User: What is the starting design, and how does it sit on its target?

Advisor: It is a 63-residue minibinder against a putative transcriptional regulator from Thermaerobacter.

Target: MPELFGSEFRLDPTRPIYLQIIERFQEAVARGVLQPGDQIPAQRELAQRIGVNPNTVQRAYREMEVMGLVETARGTGTFITLDAGRVRALREDLARQAVAEFVRRLQDLGFTRDEIARRVAAALGTPIPGGGDLERGSHPGDPDNSFHAGSPGSGSHVGPARGSQAASPGSGSPVENQQGGTPS

Starting design: DPMTPDELERRAFRLFIEFMAEVREAQRRAGSRAEARRAVEELLDEFLAKLRALIQEYRRENA

Two binder helices lie across a largely helical target surface. On the first, Phe16, Phe19 and Met20 gather around the target's Phe102. On the second, Arg37 and Val40 meet the target's Leu109 and Phe111, while Glu41 and Asp45 pair with its Arg119. All structures and outcomes here are model predictions, untested by experiment.

User: Does changing Ala36 to Gly, Leu48 to Ile and Ile55 to Leu give better affinity?

Advisor: No, predicted affinity is poorer. Leu48 rests against the target's Arg119, Val120 and Ala123, whereas Ile reaches only Ala123. Positions 36 and 55 remain marginal contacts, and the binder shifts, losing Glu41's salt bridge. Poorer packing or a helix loosened by glycine could be responsible.

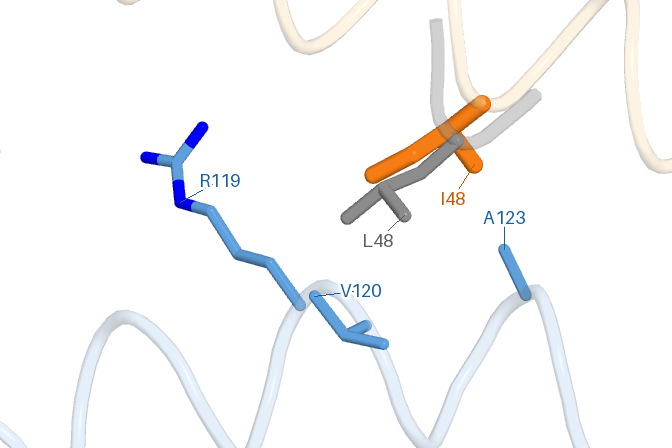
Leu48 to Ile beside the target's Arg119, Val120 and Ala123, with the old side chain gray, the new one orange and target residues blue. Each close-up shows one of several predicted models, with close polar atoms joined by dashes; the text goes by what most predictions agree on, which may be fewer bonds.

User: Does binding survive Arg37 to Leu intact?

Advisor: No, it is predicted to weaken greatly, with no reliable placement on the target. Arg37 lies along the target's Leu109 and Phe111 and hydrogen-bonds to the Gly110 backbone. Leucine cannot donate that bond, which suggests the polar tip matters.

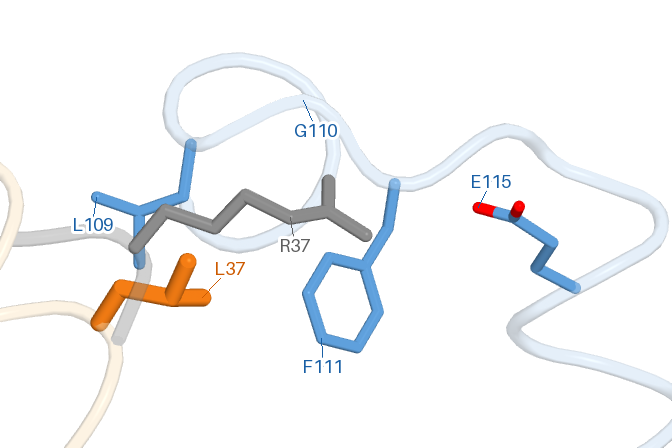
Arg37 to Leu near the target's Leu109, Gly110 and Phe111.

User: Would Gln27 to Met, Ala36 to Phe, Arg37 to Leu and Val40 to Met help or hurt?

Advisor: They are expected to hurt badly, leaving the binding geometry uncertain. Methionine gives up Gln27's hydrogen bond to the target's Arg105, and positions 36 and 40 add bulk near its Leu109. Arg37 to Leu is very costly alone, so the others cannot be judged.

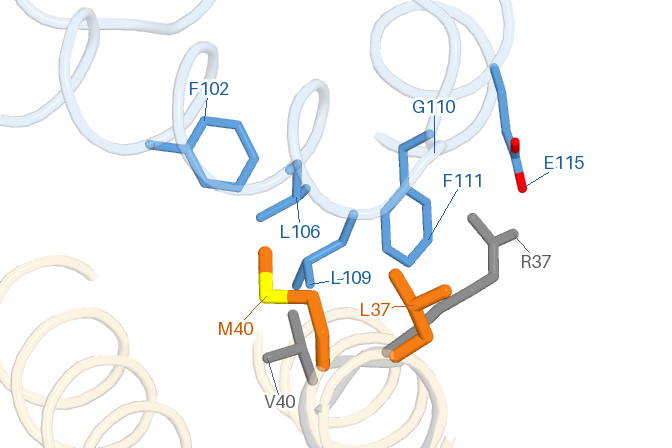
Arg37 to Leu and Val40 to Met, laid onto the earlier pose near the target's Leu106, Leu109 and Phe111.

User: Could Ile17 to Leu, Met20 to Gln, Gln27 to Ser and Arg59 to Ile weaken the interaction?

Advisor: Yes, the prediction is far weaker, without a dependable arrangement. Met20 contacts the target's Glu101 and Phe102, and serine may be too short to reach its Arg105 as Gln27 does. Ile17 and Arg59 only graze the target. No single cause can be isolated.

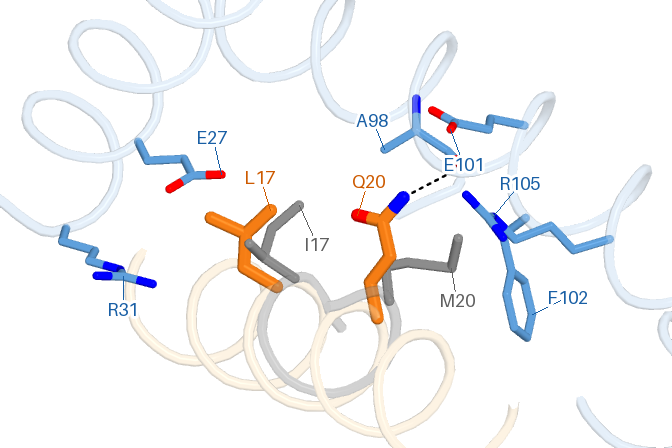
Met20 to Gln and Ile17 to Leu near the target's Ala98, Glu101 and Phe102.

User: Do Glu9 to Lys, Ala36 to His, Val40 to Ile and Leu48 to Met bring stronger binding?

Advisor: No, predicted binding drops sharply, and the binder finds no convincing position. Glu9 has no lasting contact, but Val40 nestles among the target's Leu106, Leu109 and Phe111. Enlarging it and nearby Ala36 may crowd that patch, though the other changes could contribute.

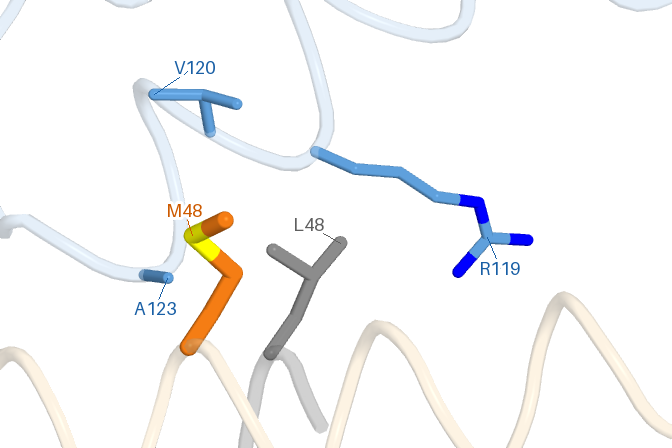
Leu48 to Met beside the target's Arg119, Val120 and Ala123.

User: Would the binder bind better or worse after Phe16 to His, Gln27 to Met and Val40 to Leu?

Advisor: Much worse, the model suggests, and it cannot place the binder with confidence. Phe16 covers the target's Ala98, Val99 and Phe102, a greasy surface that polar histidine may suit poorly. Gln27's hydrogen-bonding group also goes, and position 40 grows.

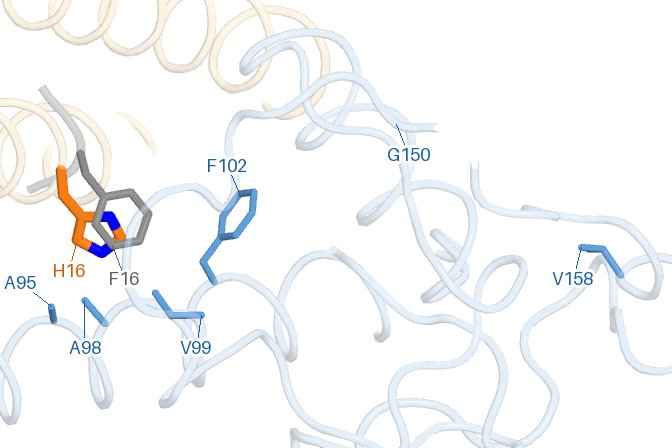
Phe16 to His near the target's Ala98, Val99 and Phe102.

User: Do Phe16 to Ser, Gln27 to Glu and Ala36 to Glu improve affinity?

Advisor: No, computed affinity is far poorer, with no trustworthy complex. Serine removes the ring covering that same greasy surface, and Glu36 puts a charge near the target's Leu109. Glu27 could in principle pair with its Arg105, but any benefit is hidden.

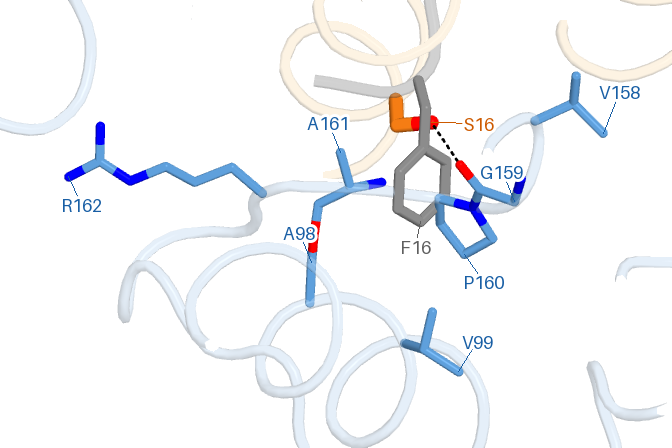
Phe16 to Ser near the target's Ala98 and Val99.

User: Does binding survive Leu48 to Phe?

Advisor: Yes, it is predicted to stay about the same. The ring keeps leucine's contacts with the target's Arg119, Val120 and Ala123. As the binder shifts, Leu44 gains the target's Leu106 and Phe111, while Glu41 loses its salt bridge and Leu51 leaves the target's Leu124. These may cancel out, and the starting sequence remains the working design.

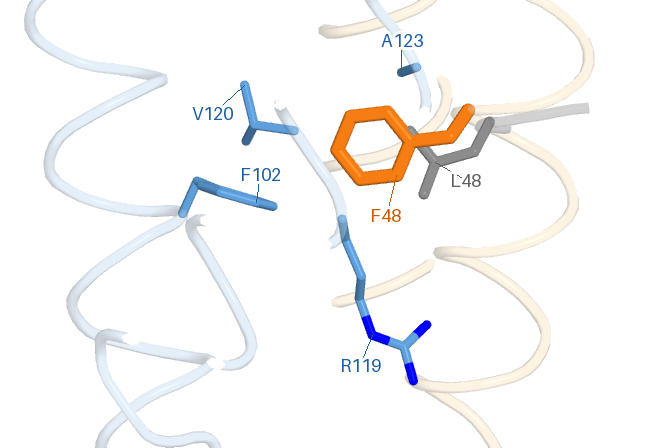
Leu48 to Phe against the target's Arg119, Val120 and Ala123.

User: Would Phe13 to Met, Arg37 to Lys, Leu51 to Trp and Ile55 to Gly help or hurt?

Advisor: They should hurt greatly; no credible docking is predicted. Phe13's ring leaves the target's Ala30 and Ala95, and lysine keeps Arg37's charge but has a different reach. Tryptophan adds bulk by the target's Leu124, and glycine may loosen the second helix. Any of these could matter.

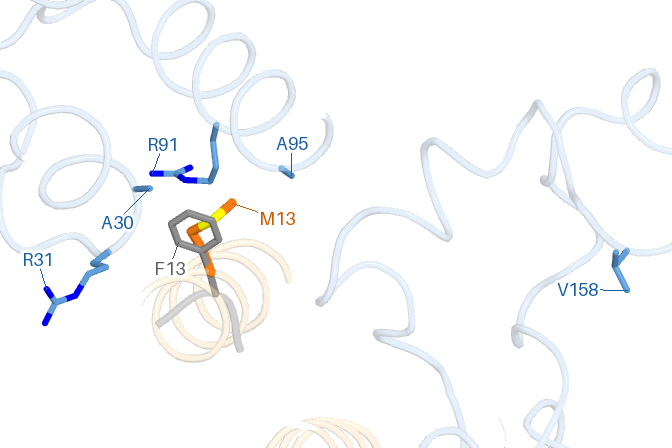
Phe13 to Met near the target's Ala30 and Ala95.

User: Could Glu41 to Phe weaken the interaction?

Advisor: Yes, it likely does. The ring still touches the target's Phe111 and Arg119 but cannot form a salt bridge, and the binder moves, pulling Arg52 off the target's Ala123. An acid seems preferable here, although the Leu48 to Phe round loses that bridge without a net predicted cost.

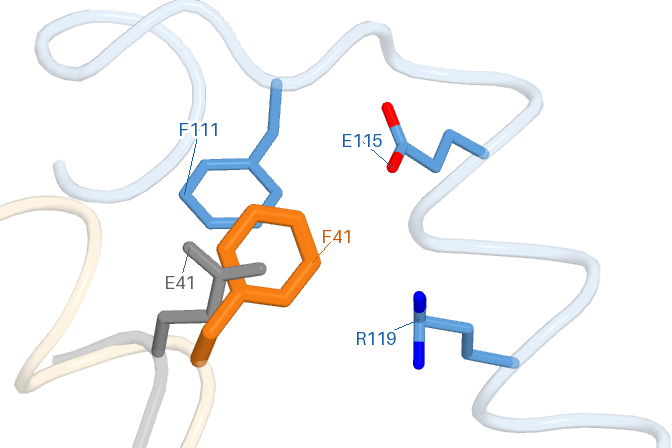
Glu41 to Phe beside the target's Phe111 and Arg119.

User: Does Leu44 to Val bring stronger binding?

Advisor: No, modelled binding weakens. Both residues touch the target's Phe102, and the shifted binder even adds a contact between Phe13 and the target's Arg91. The contacts don't explain the loss, though valine is shorter and less suited to helices.

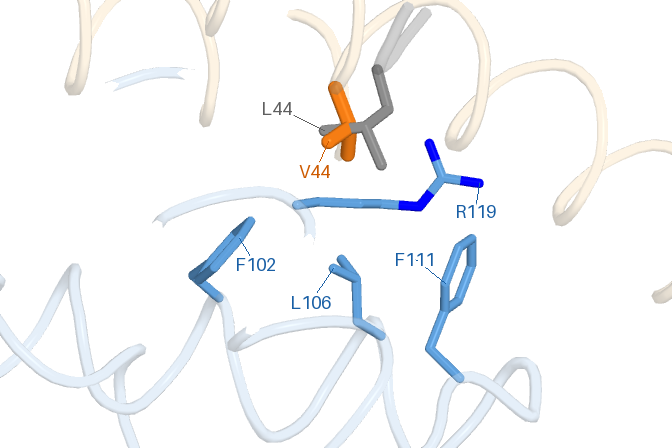
Leu44 to Val near the target's Phe102, Leu106 and Phe111.

User: Would the binder bind better or worse after Met20 to Asn?

Advisor: Better, by the prediction, and this becomes the working design. Asparagine keeps the contacts with the target's Glu101 and Phe102 and adds hydrogen bonds to the backbone of Ala98 and Phe102, which plausibly explains the gain. The binder resettles, with Phe13 replacing Phe16 on the target's Ala98 and Phe19 replacing Val40 on its Leu106.

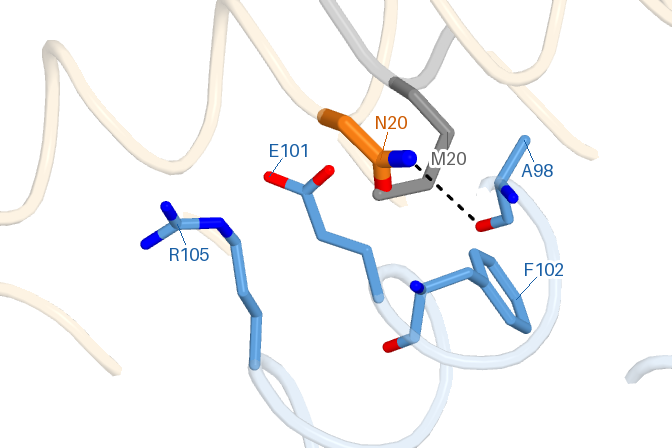
Met20 to Asn beside the target's Ala98, Glu101 and Phe102.

User: Do Phe13 to Gln, Arg24 to Gln and Arg33 to Gln give better affinity than the working design has?

Advisor: No, poorer affinity is expected. Phe13 spans the target's Glu27, Ala30, Leu94, Ala95 and Ala98, while glutamine keeps only Ala95. Position 24 sheds nearby like charges but loses its salt bridge to the target's Glu101. Position 33 keeps its hydrogen bond to the target's Asp108 backbone but leaves Leu109. The cost may be shared.

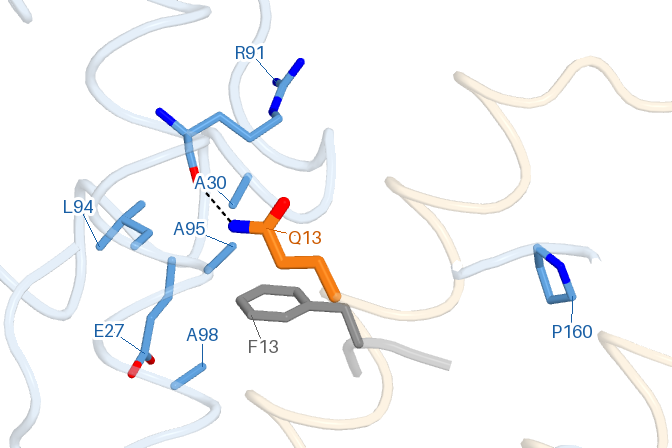
Phe13 to Gln near the target's Ala30, Leu94, Ala95 and Ala98.

User: Does binding survive Arg14 to Ser, Ile17 to Met, Glu18 to Asp and Ala30 to Gly intact?

Advisor: Yes, it is predicted to improve greatly, and all four changes carry forward. Arg14 lies against the target's Arg31, another positive residue. Ser14 instead hydrogen-bonds to it, and Asp18 adds a salt bridge where Glu18 has no steady partner. Met17 keeps the contact with the target's Glu27, and Gly30, in the binder's loop, makes no lasting contact. Better complementarity around Arg31 is a likely reason, though no change is isolated.

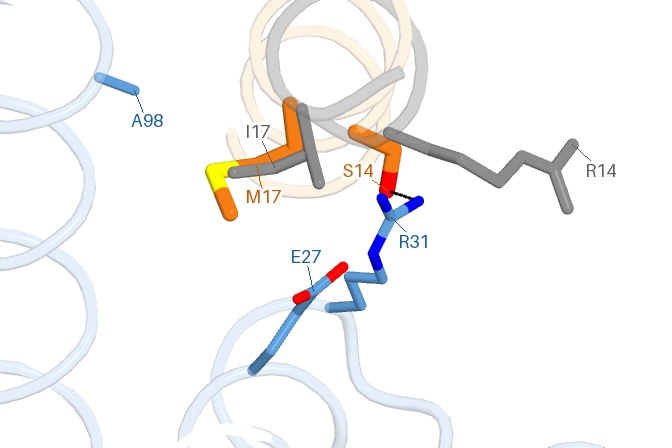
Ile17 to Met and Arg14 to Ser beside the target's Glu27 and Arg31.

User: Would Pro5 to Arg, Glu9 to Asp and Arg10 to Ala help or hurt?

Advisor: They are predicted to help, and they join the working design. Arg10 sits near the like charge of the target's Arg91, whereas alanine fits against both Arg91 and Arg31, possibly relieving repulsion. Asp9 only brushes Arg91, and position 5 has no steady contact. The binder shifts, with Asp6 trading the target's Arg91 for Arg88. The gain belongs to the set as a whole.

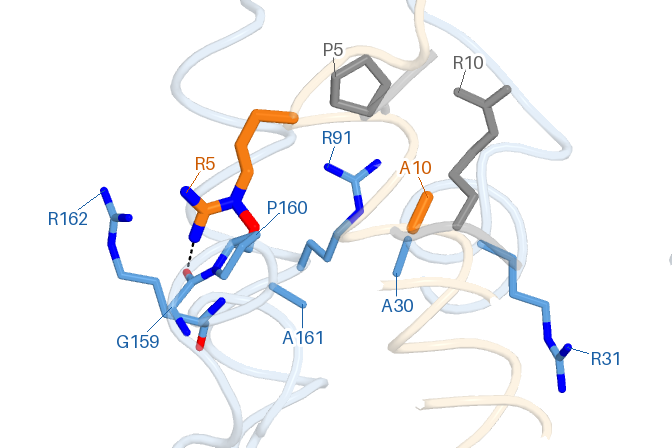
Arg10 to Ala and Pro5 to Arg, with the target's Arg31 and Arg91.

User: Which design is best overall?

Advisor: This last one, with a confidently modelled interface and far better predicted binding than the start.

Final design: DPMTRDELDARAFSLFMDFNAEVREAQRRGGSRAEARRAVEELLDEFLAKLRALIQEYRRENA

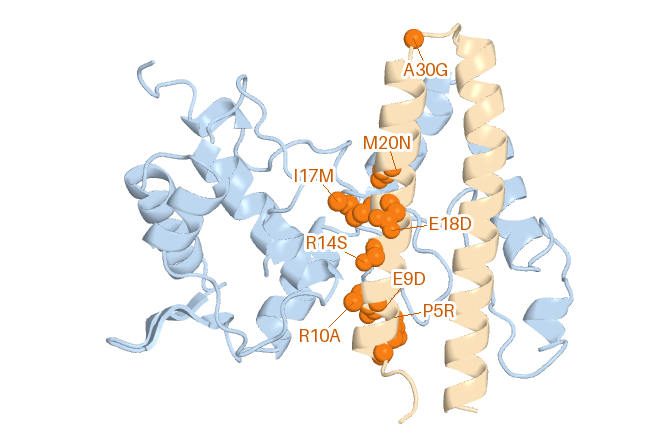
The final complex, with the target pale blue, the binder pale orange and side chains that differ from the start as orange spheres.

User: What does this target want from a binder?

Advisor: The predictions favor a hydrophobic center: Phe13, Phe16 and Phe19 along the target's helix from Leu94 to Leu106, Val40 and Leu44 by its Phe111, and Leu or Phe at 48. Within it, they favor Asn20 bonding to the target's backbone.

At the edges they favor Arg37 reaching the target's Gly110 backbone, Arg24 facing its Glu101 and Gln27 facing its Arg105. The target's arginines appear to suit acidic or small partners: Glu41 and Asp45 for Arg119, Asp6 for Arg88, and Ala10, Ser14 and Asp18 around Arg31.

Single changes argue against Leu at 37, Phe at 41 and Val at 44. With less certainty, since the changes come in groups, the predictions discourage polar replacements for Phe13 and Phe16, extra bulk at 36 and 40, and positive charges facing the target's Arg31 and Arg91.